# A nanobody against 50S ribosomal protein L22

The binder covers a mostly helical surface of 50S ribosomal protein L22, where leucines and a phenylalanine lie among polar and positively charged side chains. Every structure here is computed, and each effect comes from a model's assessment of the interface, not from measurement.

Target sequence: MFKESVYNDKNIQISPRKLRLLVETSKKLTVLSALSKLKFTNTKSARVLVKAIETAIATAKNNYNLIPETLKFTSFIVNEGPKTKRTDKSHGSRFARGIIIRRHSRLNMTVKGQIK

Starting nanobody: QLQLVETGGGLVKPGGSLRLSCVVSGFKSKGGRLAWVRQAPGKELEWVSSISQDDKKRYYEDSVKGRFTISTDNAKNTLYLQMSSLKPEDTAVYYCARDDDDVAVFLYWGQGTQVTVSS

In silico complex, binder last:
């Protein structure tokens, strides 16, 4: 018998482009294989996904008694989140303060696995 | 379609040799390093060897120096790992991986090939 577990994070301080590159290759793997490869990668973007996946595994195991080795992604999606504006404090502008837009991401993940 | 496909794994006795191959296809003109990474049962991924894009620099993890040789054949878009003097400790799934210039990490991975060293 199989169950799904849902994970969402609405405000990740990493641009959708950077995060999506890692998600697109990872979602084709089993959940544990993706975790291993992202831990090996160990960039800021990868560490965010590692935390998300570890949380999803813990929820699946503890709340739904799923076997972690059977977990697969049924969805793994990065969308645009809120934007943050920052004043550019560099000395390069002669007319006005520059504006820097920081893009954030939403992460939605569903995993499915076999009940123990 | 970006693809890395490993072959050449199998069962071998201690002291034996194997040659792993990785066919790399579908990549546009982006440069990147190529690497072999392995995972023994119940352990984390371990970098084994890498080769620079221009094939001028080759690097090895200490435990495989002198036993393993990384090489490429650019005409066939193929990465090789020649393994000799194999030990039971070399038992693992061996993955081929490719660096991505824009993100500067090993973003692209093959499916892996099993190498088992036992008597």
């Amino acid at each position: 018998m199989f169950k799904e577990s849902v994970y969402n994070d609405k405000n990740i301080q990493i641009s959708p482009r950077k995060l999506r590159l890692l998600v697109e290759t990872s979602k084709k793997l089993t959940v544990l294989s993706a975790l291993s490869k992202l831990k090996f990668t160990n960039t800021k973007s990868a560490r965010v996904l590692v935390k998300a996946i570890e949380t999803a595994i813990a929820t699946a195991k503890n709340n739904y008694n799923l076997i972690p080795e059977t977990l697969k992604f049924t969805s793994f999606i990065v969308n645009e989140g809120p934007k943050t504006k920052r004043t550019d404090k560099s000395h390069g502008s002669r007319f006005a303060r520059g504006i820097i837009i920081r893009r954030h991401s939403r992460l939605n993940m569903t995993v499915k696995g076999q009940i123990k | 379609q970006l693809q890395l496909v490993e072959t050449g794994g199998g069962l071998v006795k201690p002291g034996g040799s194997l040659r792993l191959s990785c066919v790399v296809s579908g990549f546009k003109s982006k440069g990147g390093r190529l690497a072999w990474v392995r995972q023994a049962p119940g352990k984390e991924l371990e970098w084994v060897s890498s080769i620079s894009q221009d094939d001028k620099k080759r690097y090895y993890e200490d435990s495989v120096k002198g036993r393993f040789t990384i090489s490429t054949d650019n005409a066939k878009n193929t990465l090789y790992l020649q393994m000799s003097s194999l030990k039971p400790e070399d038992t693992a799934v061996y993955y081929c991986a490719r660096d991505d210039d824009d993100v500067a990490v090993f973003l692209y991975w093959g499916q892996g090939t099993q190498v088992t060293v036992s008597s």

Numbering is sequential along each chain, not by an antibody scheme. At the start, the binder's framework residues V37, L45, W47, Y95 and W109 cover target S36, K37 and F40, while its CDR3 loop reaches target R17, L21, L22, T25, T41 and T43. All replacements are in the binder, in CDR3 unless noted. Each trial is compared with the parent sequence, the best design up to that point.

## CDR3 across the target helices

What follows from V105Q and L107Y, where the valine touches target T41 and T43 and the leucine rests against target L21, L22 and T25? The pair is predicted to be very harmful. The binder cannot be placed reliably, so no contacts explain the result.

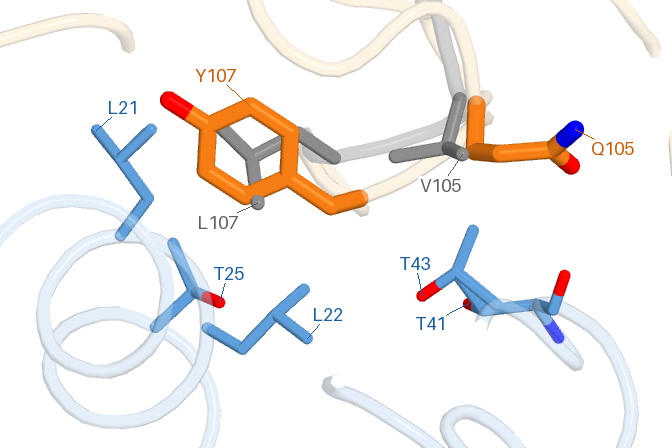
L107Y and V105Q near target L21, L22, T25, T41 and T43, with old side chains gray, new ones orange and target residues blue. These views use one predicted model apiece and draw its polar contacts as dashes; a bond that most other predictions lack is treated as absent in the text.

Binder V103 grazes target L21, A104 has no steady partner, and F106 skims target F40 and T41. How do V103L, A104K and F106Y fare? They are computed to be favorable and enter the parent sequence. Only position 103 gains contact, settling against target L21 and L22, so leucine's longer reach is a plausible but unisolated cause.

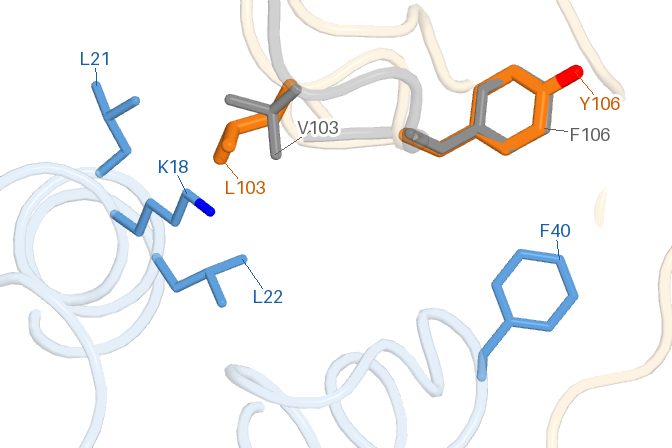
V103L and F106Y with target K18, L21, L22 and F40.

What about D54S, at a CDR2 position with no steady contact, plus D102E, at a salt bridge to target R17? This trial is predicted to stabilize the complex, and both replacements carry forward. The bridge persists, perhaps with better geometry from the longer glutamate, although the contacts show no clear cause.

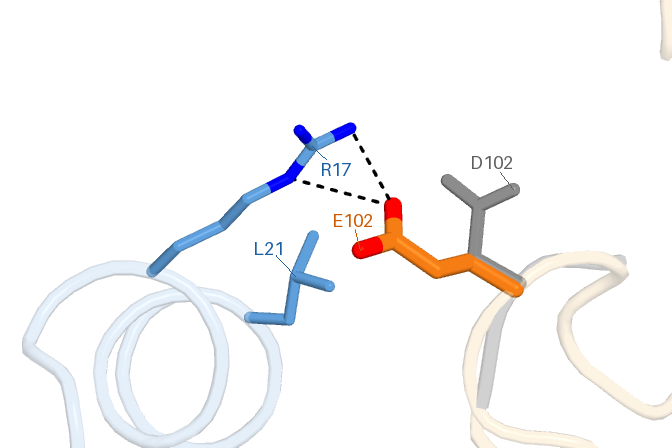
D102E beside target R17 and L21.

## Around target L21, L22 and T25

Binder L107 now lies against target L22 and T25, while K57 in CDR2 and K104 lack steady partners. What do K57R, K104L and L107V do? Together they are computed to be unfavorable. Positions 57 and 104 stay unengaged, V107 loses target T25, and binder L103 leaves target L22. New contacts by neighboring loop residues apparently do not compensate.

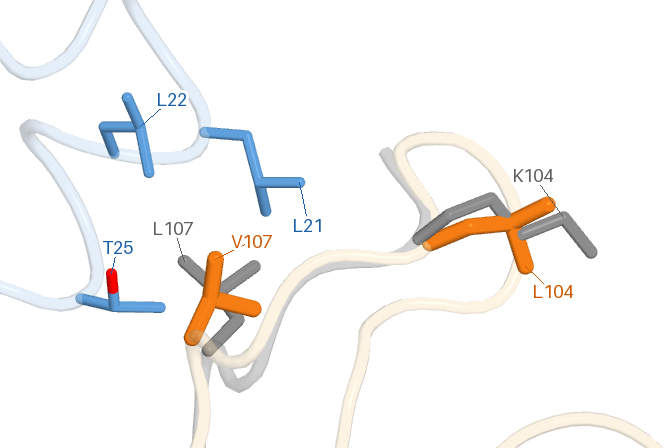
L107V and K104L with target L21, L22 and T25.

How does the complex respond to E102Q, at the bridge to target R17, and L107S, at the contact with target L22 and T25? It is predicted to be strongly destabilized. Q102 hydrogen-bonds to target R17 and touches L21, while S107 holds target T25 only by a backbone hydrogen bond. Losing leucine's nonpolar bulk is a likely cost.

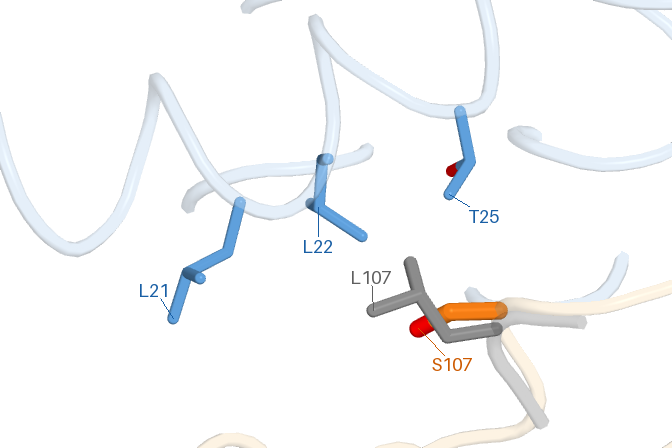
L107S facing target L21, L22 and T25.

Binder D100 brushes target L21, L103 covers L21 and L22, and V105 meets T41. What comes of D100M, L103M and V105Q? The combination is predicted to be harmful. Neither methionine engages the target leucines, Q105 shifts to target T43, and the bridge to R17 disappears, suggesting that the loop sits differently.

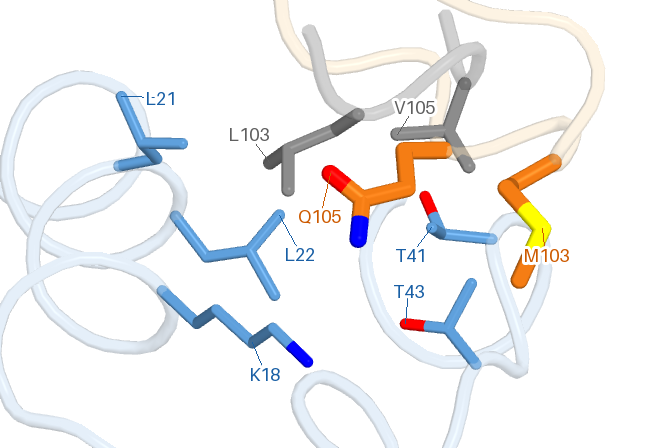
V105Q and L103M among target K18, L21, L22, T41 and T43.

What if K104L, at an unengaged position, accompanies L107A, at the contact with target L22 and T25? The result is computed to be highly unfavorable. L104 finds no partner, and A107 touches target L21 and makes a backbone hydrogen bond to T25. A methyl group is probably too small to fill leucine's place.

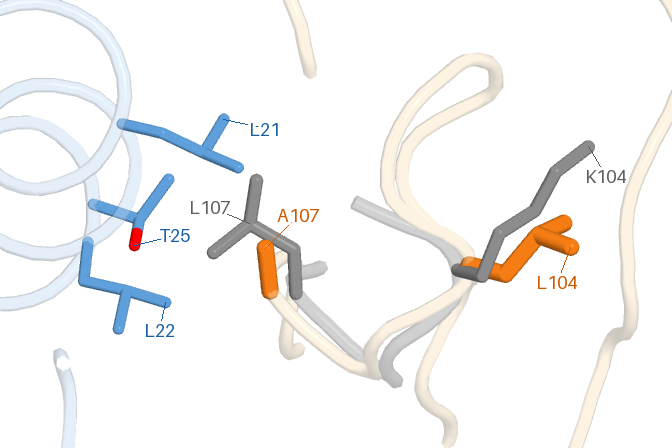
L107A and K104L with target L21, L22 and T25.

Binder D99 has no steady contact, V105 meets target T41, and L107 meets L22 and T25. How do D99L, V105T and L107V compare? They are predicted to destabilize the complex. L99 stays unengaged, T105 adds target T43, and V107 keeps both partners. Binder Q39 loses its hydrogen bond to target S36, but the contacts offer no clear explanation.

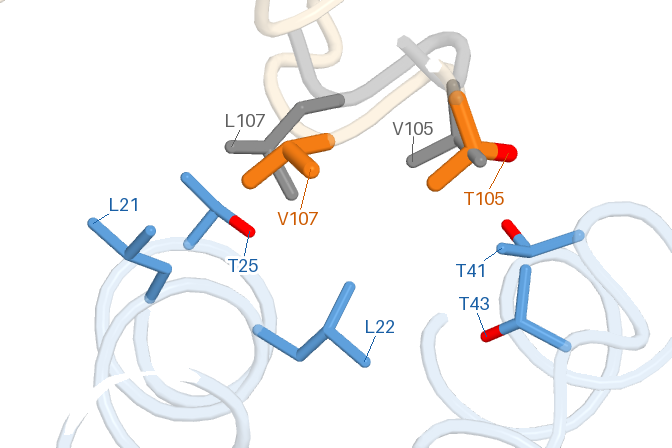
L107V and V105T near target L21, L22, T25, T41 and T43.

Binder L107 and Y108 both lean on target T25, with L107 also reaching L22. What is the effect of L107H and Y108Q? A large destabilization is predicted. H107 has just a backbone hydrogen bond to target T25, and Q108 no steady contact, so these polar replacements seem to cover the helix poorly.

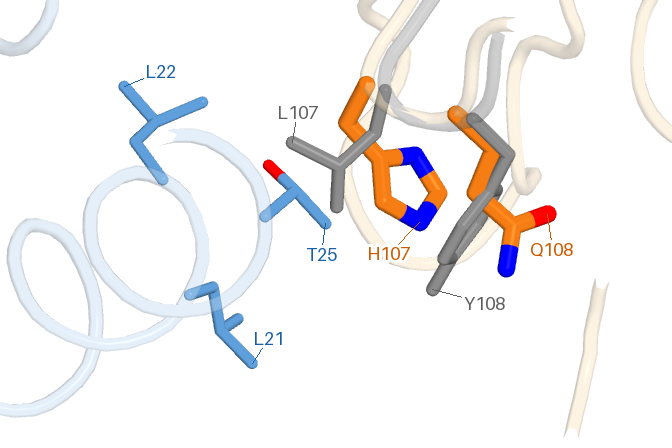
L107H and Y108Q beside target L21, L22 and T25.

## From target R17 to F40 and T41

Binder D100 grazes target L21, E102 pairs with R17, and Y106 skims F40 and T41. Where do D100G, E102P and Y106D lead? This trial is computed to be very unfavorable. No dependable arrangement of the complex emerges; glycine and proline might alter the loop's shape, but that is conjecture.

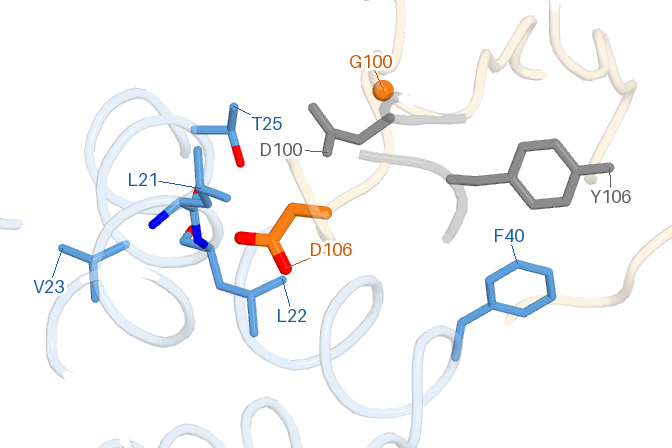
Y106D and D100G, overlaid on the parent's pose, with target L21, L22, V23, T25 and F40.

What happens with L103T, V105N and Y106I, whose old side chains respectively touch target L21 and L22, touch T41, and brush F40 and T41? The set is predicted to be harmful. I106 engages target F40 and T41 more closely and N105 moves to T43, but T103 loses contact and binder L107 leaves T25. Poorer coverage of the leucine-bearing helix may outweigh the gains.

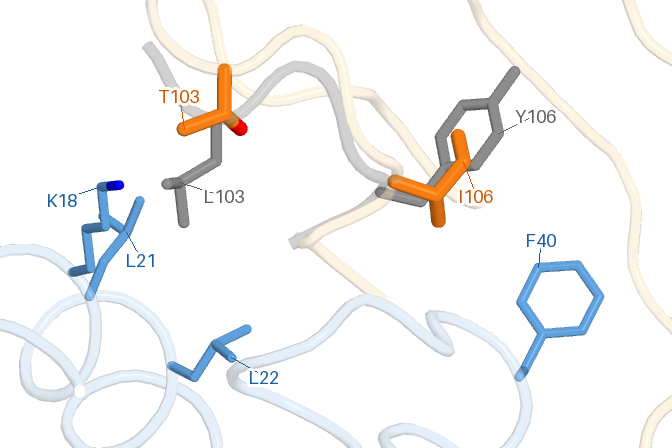
L103T and Y106I with target K18, L21, L22 and F40.

E102R reverses the charge facing target R17, and Y106P removes a ring that lightly touches target F40 and T41. What results? The pair is predicted to be about harmless, and the parent sequence stays. R102 sits near a like charge, while P106 rests on target F40 with a backbone hydrogen bond to T41. Either the salt bridge matters little or these gains offset its loss.

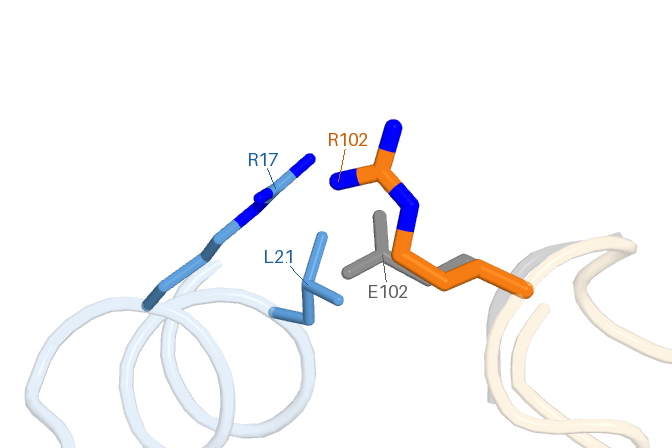
E102R beside target R17 and L21.

And E102A with Y106H, at the same salt bridge and the same light contacts? These are computed to be strongly unfavorable. A102 has no steady partner, and H106 only brushes target L22, F40 and T41. Here the bridge may be lost with nothing to make up for it.

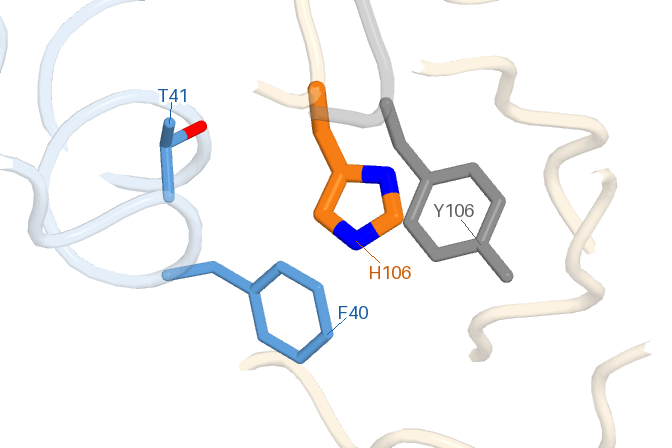
Y106H near target F40 and T41.

## Between the target leucines and T43

How do D100S and L107V fare, where the aspartate grazes target L21 and the leucine meets L22 and T25? They are computed to be roughly neutral and are not kept. S100 still grazes target L21, while V107 touches L21 and L22 and makes a backbone hydrogen bond to T25. Valine thus seems tolerable in some settings, and its earlier results may owe something to the accompanying replacements.

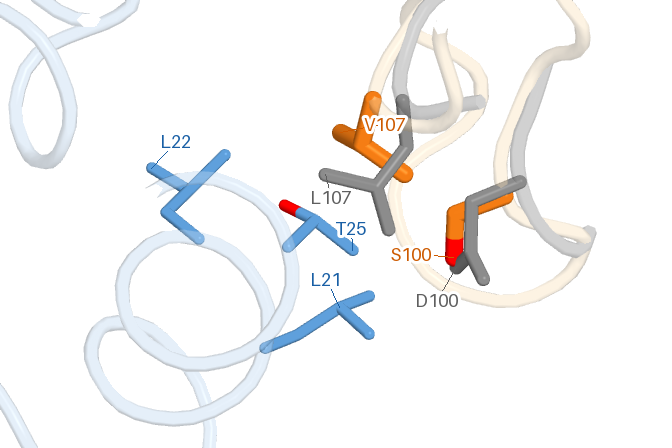
L107V and D100S with target L21, L22 and T25.

Binder G32 in CDR1 lacks a steady contact, and V105 rests on target T41. What do G32Y and V105A bring? They are predicted to be helpful and join the parent sequence. Y32 remains unengaged, and A105 only skims target T41 and T43. Binder E102 gains target L21, L103 trades L21 for T43, and Y106 adds a backbone hydrogen bond to T41. The smaller alanine may let the loop resettle, though neither replacement is tested alone.

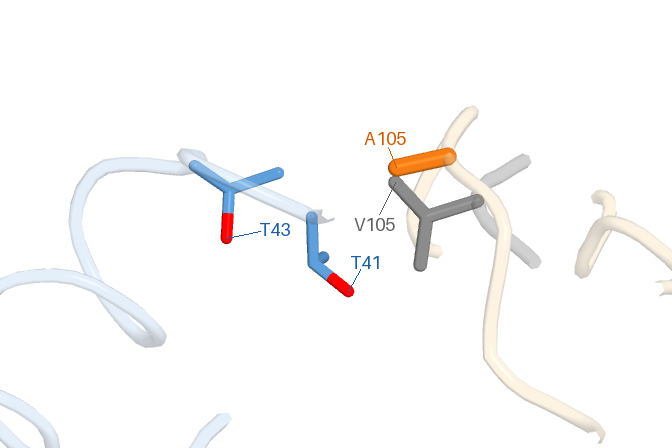
V105A beside target T41 and T43.

With binder L103 against target L22 and T43, and A105 brushing T41 and T43, what do L103S and A105L change? The exchange is predicted to be essentially harmless but is not carried forward. S103 just grazes target L21, L105 covers T41 and T43, and framework E44 gains a salt bridge to target K39. These gains may balance the lost contacts with target L22.

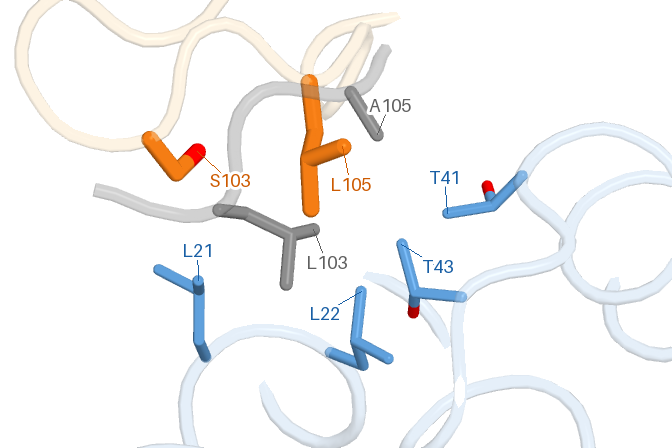
A105L and L103S among target L21, L22, T41 and T43.

Binder D100 skims target L21, L103 touches L22 and T43, and Y108 leans on T25. How do D100S, L103F and Y108N turn out? They are predicted to destabilize the complex greatly. S100 makes no steady contact, and F103 moves to target R17, K18 and L21. N108 scarcely reaches target T25 and binder L107 loses it, so uncovering that threonine may contribute.

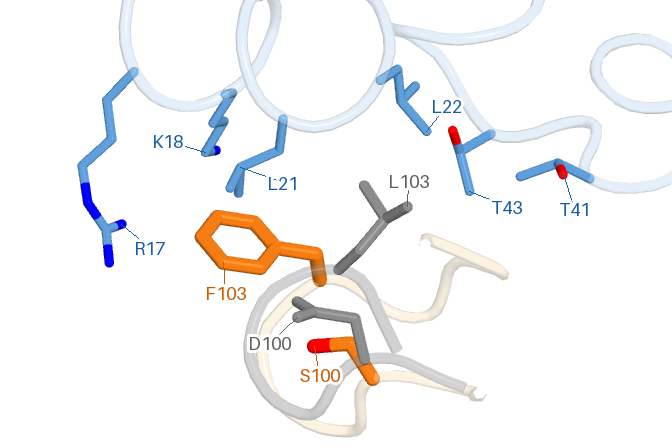
L103F and D100S with target R17, K18, L21, L22, T41 and T43.

## The whole interface

The best design carries G32Y, D54S, D102E, V103L, A104K, V105A and F106Y. It is computed to be far more favorable than the start, with moderate confidence in its modelled interface.

Final sequence: QLQLVETGGGLVKPGGSLRLSCVVSGFKSKGYRLAWVRQAPGKELEWVSSISQSDKKRYYEDSVKGRFTISTDNAKNTLYLQMSSLKPEDTAVYYCARDDDELKAYLYWGQGTQVTVSS

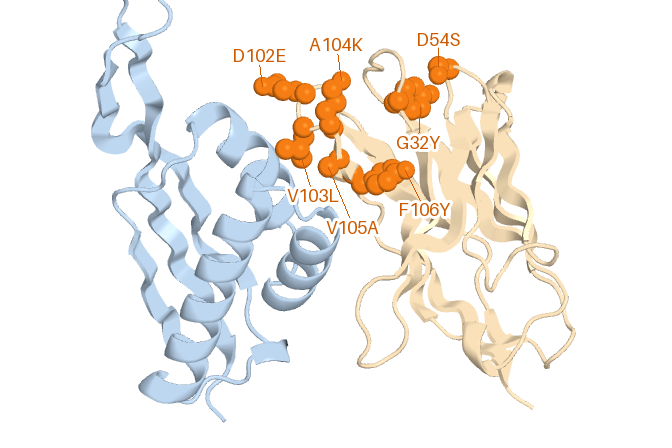
The whole complex, with the target pale blue, the binder pale orange and side chains that differ from the start as orange spheres.

The favored models surround target K37 and F40 with the binder's nonpolar and aromatic V37, L45, W47, Y95 and W109, while Q39 hydrogen-bonds to target S36. No trial varies these framework positions.

In CDR3, the predictions favor leucine at 107 against target L21, L22 and T25, with tyrosine at 108 also covering T25. They favor glutamate at 102 near target R17, leucine at 103, a small alanine at 105 and tyrosine at 106 against target F40, although some paired replacements at these four positions are tolerated.

The predictions argue against tiny, polar or aromatic side chains at 107, amides at 105 or 108, and aspartate or histidine at 106. Because every trial combines replacements, these preferences are inferred from patterns and are not isolated effects.